User: What is the target, and where does the binder sit on it?

Expert: It is a FeoA family protein from Methanolacinia. The site spans helices, strands and loops, mixing hydrophobic side chains with several arginines.

User: The target sequence is: MFLTELSQSERGRITMIPGWGRARQDLALRGLSEGCTVKMISAGCGPVVVEVKGITLAIGRRMAGRIRVLRIDS

The starting binder, a nanobody, is: QVQLVESGGGLVQAGGSLRLACIASGRTISNYNAAWFRQAPGKEREFVAAIEWDGSSTYYGESVKGRFTISRDNAKNTVYLQMNRLKPEDTAVYFCAAIDPDDGLLNLPGFYPFWGQGTQVTVSS

Modelled complex:
């Protein structure tokens, strides 16, 4: 499923982030990489807001709609 | 390459309002997500607000939520920050920034490749 499909407070494991060199590496340095668990903080019309490793990230809807996740139980 | 120039900064009394403008040139701002950041002396850059390329959604830092409004006018190639109920703690240099929507993160300054020179906002008590 895509990251945009998680509901508020759901957790997901990232399975694929679209590959483009530096941006992908910069995300990984901030703790957003394949295999990481994220918690959906805000879903809906605005940017996708998640928590990962204690950090709040606001992800633009275009990028968030390209990130793949597996929903996981709380 | 997009060039960004901020304007509208100045001195204002606490409780007052200012409107900042970020005027883009070289490329149309409609191709970018845009954001405002601010930096007070001796502090790290703080996220203020972001608006997505199509204007459909906005995101605000907690310290400004409810007081500041980001907007865009793509016909004028400009992004605005309306700042209401200003406090002395809002005193900072305010920077406009832009990023390709596909590169994704809105609230971290290290992801933005394009920046203006900044405009000073000073709020007196």
């Amino acid at each position: 499923m895509f990251l945009t499909e998680l509901s508020q407070s759901e957790r997901g494991r990232i399975t694929m982030i679209p590959g483009w060199g530096r941006a992908r590496q910069d995300l990984a340095l901030r703790g957003l990489s394949e295999g990481c668990t994220v918690k959906m903080i805000s879903a809906g019309c605005g940017p996708v807001v998640v928590e990962v490793k204690g950090i709040t990230l606001a992800i633009g809807r275009r990028m968030a709609g390209r990130i793949r996740v597996l929903r996981i139980d709380s | 390459q997009v060039q960004l120039v901020e304007s509208g900064g100045g001195l204002v009394q606490a409780g007052g309002s200012l409107r900042l403008a970020c005027i883009a040139s070289g490329r149309t701002i409609s191709n970018y997500n845009a954001a405002w950041f601010r930096q007070a002396p001796g502090k790290e850059r703080e996220f203020v607000a972001a608006i997505e390329w199509d204007g459909s959604s906005t995101y605000y830092g907690e310290s400004v939520k409810g007081r500041f409004t980001i907007s865009r006018d793509n016909a004028k190639n400009t992004v605005y920050l309306q700042m209401n109920r200003l406090k002395p703690e809002d005193t900072a240099v305010y920077f406009c920034a832009a990023i390709d929507p596909d590169d994704g993160l809105l609230n971290l300054p290290g992801f933005y490749p394009f920046w203006g020179q900044g405009t000073q906002v000073t709020v007196s008590s």

How should I read the results?

Expert: All structures and effects on binding are computed, not measured. Numbering is sequential along each chain, without an antibody scheme. Each variant is built on and compared with the reference, the best binder so far.

User: Does lysine in place of Leu108 leave the binder's affinity intact?

Expert: No, predicted affinity drops. Leu108, in CDR3, packs against the target's Arg30 and Leu57, whereas the variant has no reliable pose. A positive charge probably suits neither neighbour.

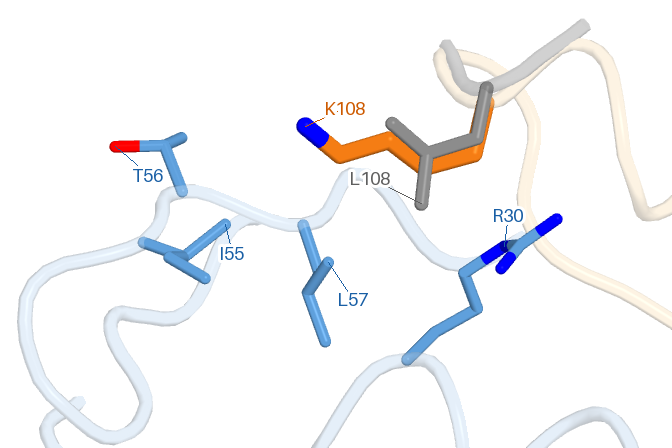
Lysine (orange) in place of Leu108 (gray), with target residues in blue, including Arg30 and Leu57. In every panel, a dashed line is a polar contact in that particular model; the text follows the consensus of the predictions, so the two can differ.

User: With leucine in place of Tyr59 and glutamate in place of Pro101, is the binder a weaker or stronger partner?

Expert: Weaker, the predictions suggest. Tyr59, in CDR2, rests on the target's Pro47, Val49 and Ala58, and Pro101, in CDR3, on its Arg62. The variant cannot be placed confidently, and neither substitution can be singled out.

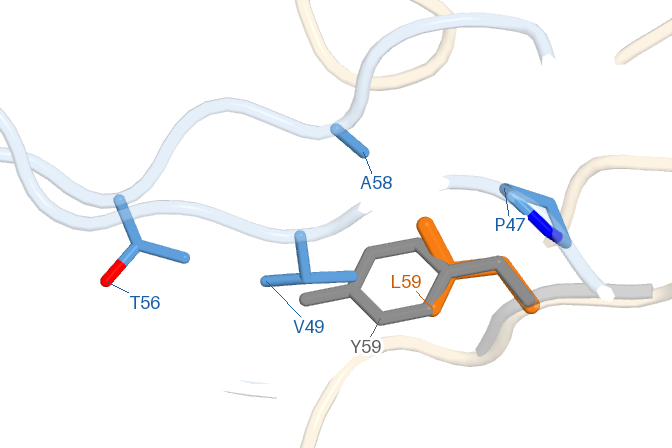
Leucine in place of Tyr59, near the target's Pro47, Val49 and Ala58.

User: How does binding shift, if at all, with tyrosine in place of Asn107?

Expert: It is predicted to shift downward. Asn107 hydrogen-bonds to the target backbone at Thr56 and Ala58. The variant's pose is uncertain, but a bulky ring is unlikely to reproduce the small amide's bonds.

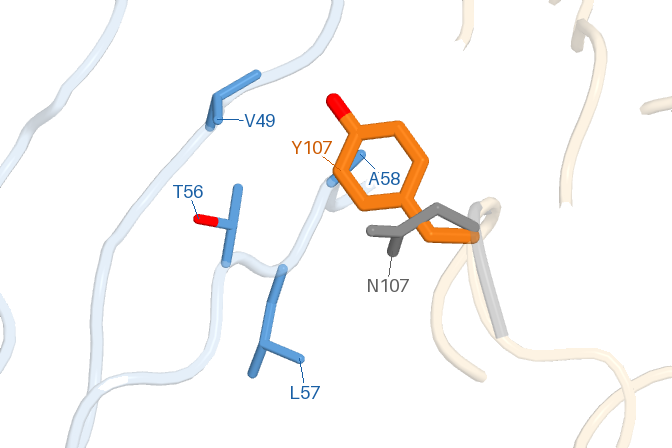
Tyrosine in place of Asn107, overlaid on the earlier pose, near the target's Thr56 and Ala58.

User: With aspartate in place of Glu52, asparagine in place of Ser57 and tyrosine in place of Gly104, does it bind more or less tightly?

Expert: Less tightly, as modelled. In the reference, Glu52 bonds to the target's Arg61 backbone, Ser57 touches its Gly46 and Pro47, and Gly104 pairs backbones with its Gly60. No dependable pose emerges, and any of the substitutions could be responsible.

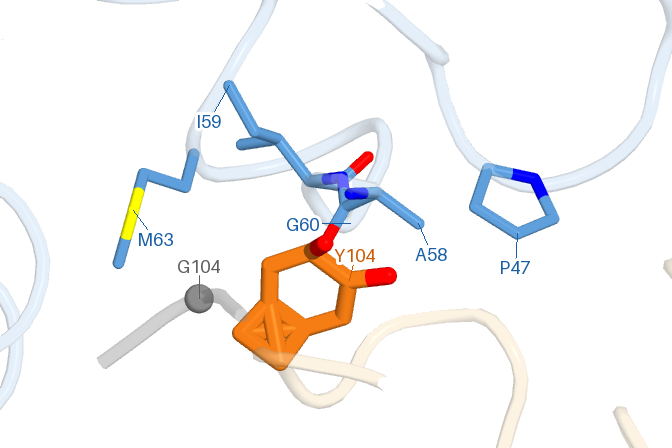
Tyrosine in place of Gly104, near the target's Ile59, Gly60 and Met63.

User: Does affinity survive arginine in place of Gly104 alone?

Expert: No, computed affinity falls, and the pose is again unresolved. The close backbone approach to the target's Gly60 may leave little room for a large side chain.

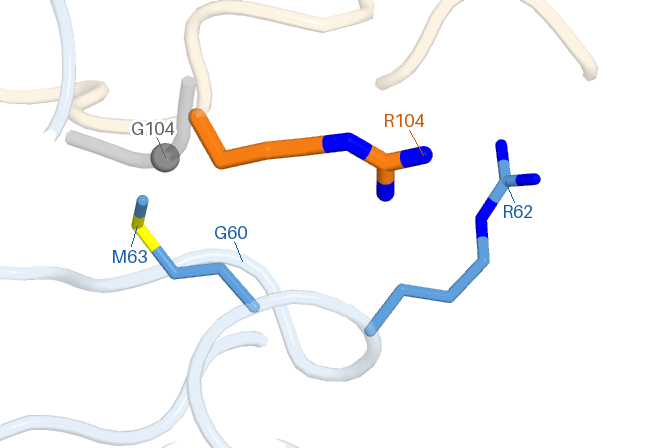
Arginine in place of Gly104, near the target's Gly60, Arg62 and Met63.

User: Does isoleucine in place of Leu105 make a weaker or stronger partner?

Expert: Stronger, by prediction, so this becomes the reference. Isoleucine keeps leucine's contacts with the target's Leu27 and Ile59 and also reaches Met63. Its different branching seems to fit this hydrophobic patch better.

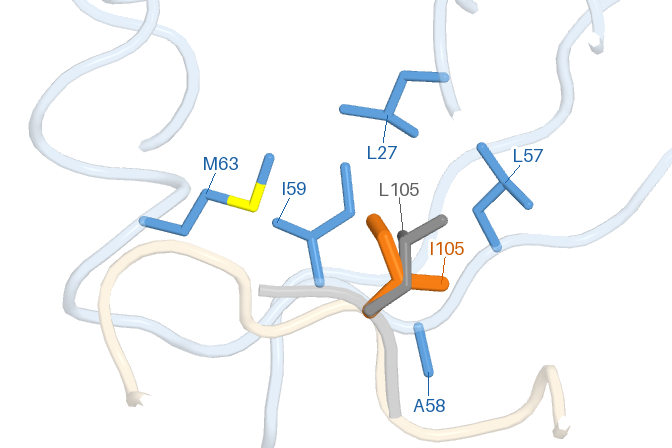
Isoleucine in place of Leu105, near the target's Leu27, Ile59 and Met63.

User: Which way does binding move with glycine in place of Asp102?

Expert: Sharply downward, the model indicates, with no trustworthy pose. Asp102 forms salt bridges with the target's Arg62 and Arg66. Glycine removes that charge pairing and may also loosen CDR3.

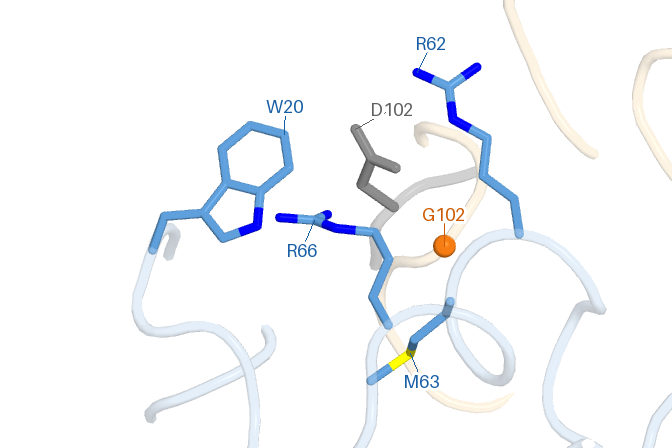
Glycine in place of Asp102, overlaid on the earlier pose, near the target's Arg62 and Arg66.

User: After aspartate in place of Asn33 and tyrosine in place of Trp53, is binding tighter or looser?

Expert: Tighter, it is predicted, and both carry forward. Trp53, in CDR2, only grazes the target's Arg62, while tyrosine lies against it. Position 33, in CDR1, has no lasting contact either way. The ring's fit is a plausible cause, but neither substitution is tested alone.

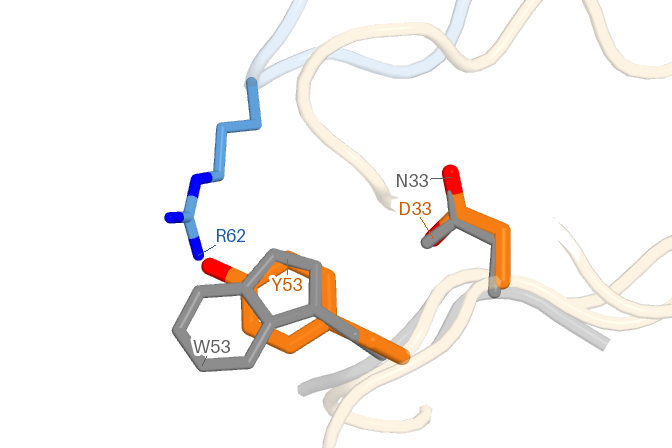
Tyrosine in place of Trp53 and aspartate in place of Asn33, with the target's Arg62.

User: Is affinity preserved with phenylalanine in place of Leu106?

Expert: No, modelled affinity declines. Phenylalanine keeps the backbone bond to the target's Ala58 and the packing on Pro47, Ala58 and Gly60, but loses Ile59. The binder's Glu52 also leaves Gly60, suggesting that the ring disturbs a close fit.

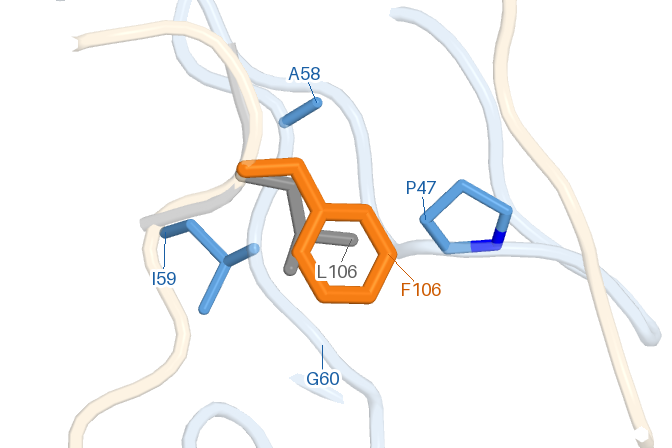
Phenylalanine in place of Leu106, near the target's Pro47, Ala58, Ile59 and Gly60.

User: Is the variant with tyrosine in place of Pro101 and serine in place of Gly110 weaker or stronger?

Expert: Much weaker, according to the prediction. Tyr101 retains proline's contact with the target's Arg62 and adds a backbone hydrogen bond. Ser110 meets the target's Asp26, where glycine only brushed Arg30. However, the binder's Glu52 loses its hold on the target's Gly60 and Arg61, which may outweigh the new contacts. Either substitution could be the cause.

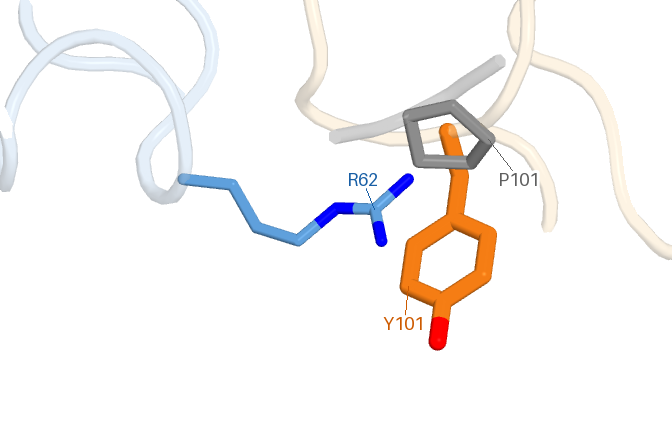
Tyrosine in place of Pro101 by the target's Arg62, with the earlier binder overlaid on the new pose.

User: Does binding shift with methionine in place of Thr58?

Expert: Not appreciably, as computed, so threonine stays. Either side chain at this CDR2 position hardly reaches the target's Pro47, which probably explains the indifference.

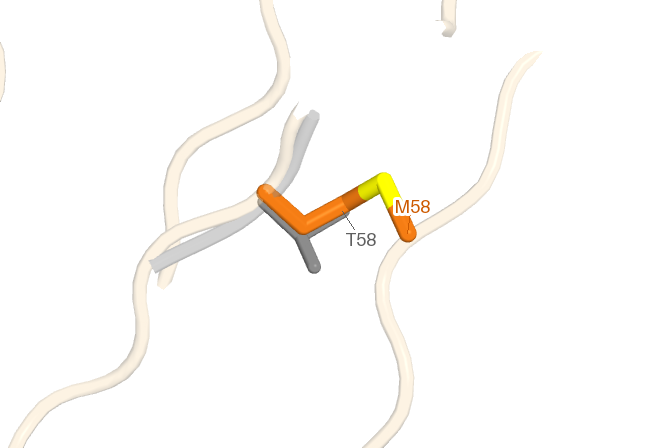
Methionine in place of Thr58, with no target residue close enough to draw.

User: With valine in place of Phe111, does it bind more or less firmly?

Expert: More firmly, the model suggests, making this the reference. Phenylalanine lies across the target's Asp26, Leu27 and Arg30; valine sits on Ala23 and Asp26. The binder's Ile105 also trades the target's Ile59 for Leu57. A compact side chain may let CDR3 settle better against the helix.

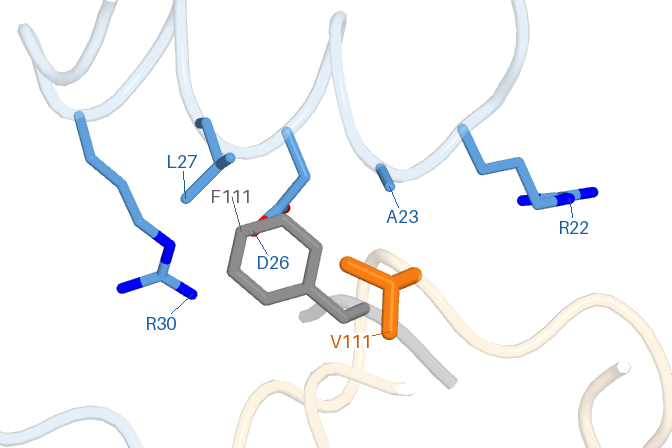
Valine in place of Phe111, near the target's Ala23, Asp26, Leu27 and Arg30.

User: Does affinity hold with valine in place of Ala34, aspartate in place of Ser56 and valine in place of Ile99?

Expert: Predicted affinity actually rises, and all three are kept. None of the new residues steadily touches the target, and Ser56 only skimmed its Cys45. Elsewhere, the binder's Asp54 gains a salt bridge with the target's Arg61, and its Asp103 meets Gly21 and bonds to the Arg22 backbone. The benefit looks indirect and cannot be assigned to one substitution.

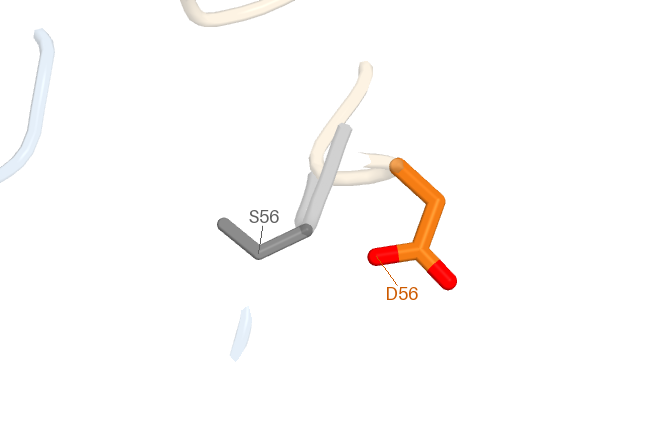
Aspartate in place of Ser56, with no target residue near enough to show.

User: Is the partner weaker or stronger with alanine in place of Ser57?

Expert: Neither, by prediction, so serine remains. It lightly touches the target's Cys45, Gly46, Pro47 and Arg61. Alanine packs on Gly46, and the binder's Asp103 gains contact with Arg22. The hydroxyl appears dispensable.

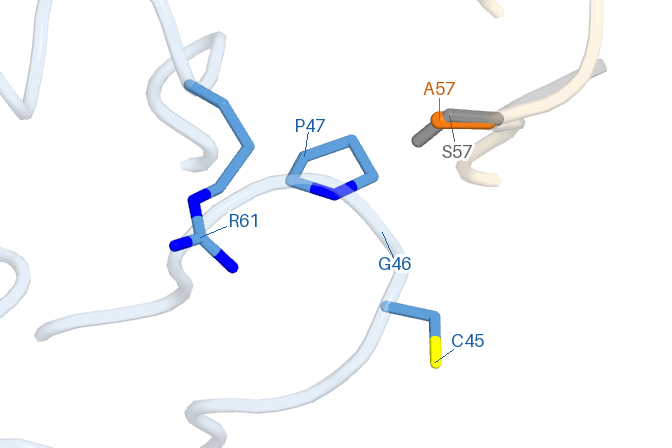
Alanine in place of Ser57, near the target's Cys45, Gly46, Pro47 and Arg61.

User: How does binding respond to methionine in place of Val111?

Expert: It falls steeply in the model. Methionine keeps the target's Ala23 and reaches Leu27, but gives up Asp26 and valine's backbone bond to Arg22. The binder's Asp103 also loses its bonds to the Arg22 and Ala23 backbone. The longer side chain may push the loop off the helix.

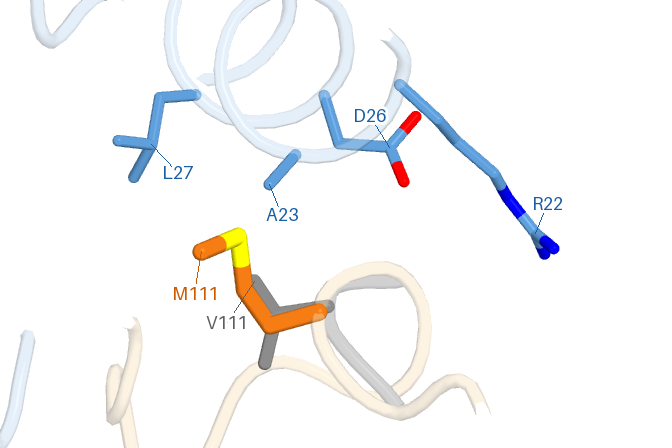
Methionine in place of Val111, near the target's Arg22, Ala23, Asp26 and Leu27.

User: After leucine in place of Glu52, alanine in place of Gly104 and isoleucine in place of Val111, is binding more or less tight?

Expert: Far less tight, as predicted. Leu52 touches only the target's Pro47, losing glutamate's salt bridge and hydrogen bond with Arg61. Ala104 keeps the backbone bond to Gly60, while Ile111 retains only Ala23. The binder's Asp54 and Asp103 also lose their bonds to Arg61 and Arg22, respectively. Lost charge pairing probably matters, though the substitutions cannot be separated.

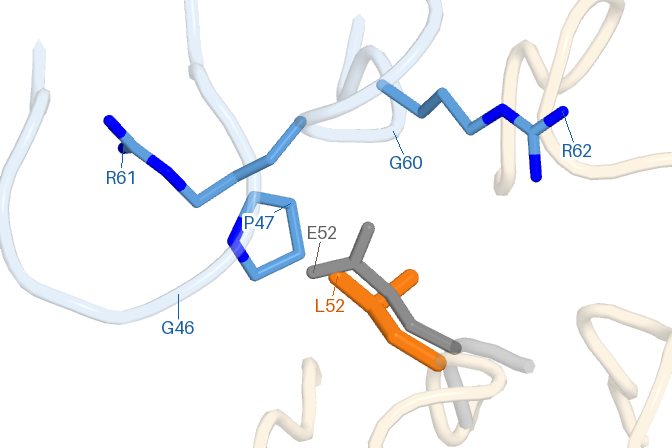
Leucine in place of Glu52, near the target's Pro47, Gly60 and Arg61.

User: Which design comes out best?

Expert: The one carrying Asp33, Val34, Tyr53, Asp56, Val99, Ile105 and Val111. It is predicted to bind far better than the start, with a confidently modelled interface.

Its sequence is: QVQLVESGGGLVQAGGSLRLACIASGRTISNYDVAWFRQAPGKEREFVAAIEYDGDSTYYGESVKGRFTISRDNAKNTVYLQMNRLKPEDTAVYFCAAVDPDDGILNLPGVYPFWGQGTQVTVSS

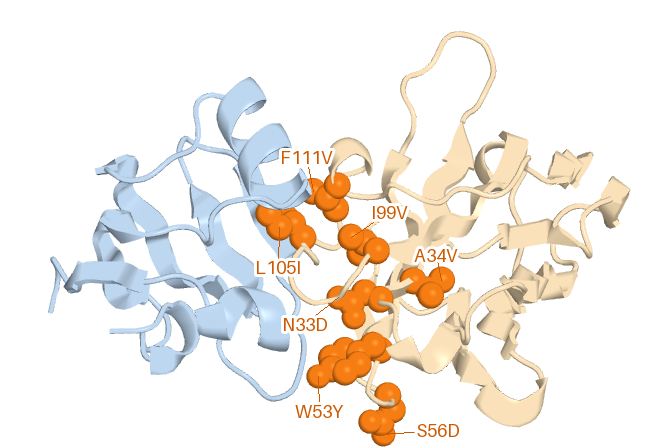
The final complex, with the target pale blue, the binder pale orange and substituted side chains as orange spheres.

User: What does this target want from a binder?

Expert: The predictions favor acidic side chains facing its arginines: Asp102 for the target's Arg62 and Arg66, and Glu52 and Asp54 for Arg61. They also favor CDR3 following the target backbone from Thr56 to Gly60, hydrogen-bonded through Gly104, Leu106 and the amide of Asn107.

For packing, they favor aliphatic side chains: Ile105 on the target's Leu27 patch, Leu106 by Pro47, Leu108 on Leu57 and compact Val111 against Ala23. The binder's Tyr53 and Pro101 rest on Arg62, while its positions 57 and 58 tolerate the substitutions tried.

They argue against removing the charge at binder position 102, putting a positive residue at 104 or 108, adding a ring at 106 or 107, or using a long or bulky side chain at 111.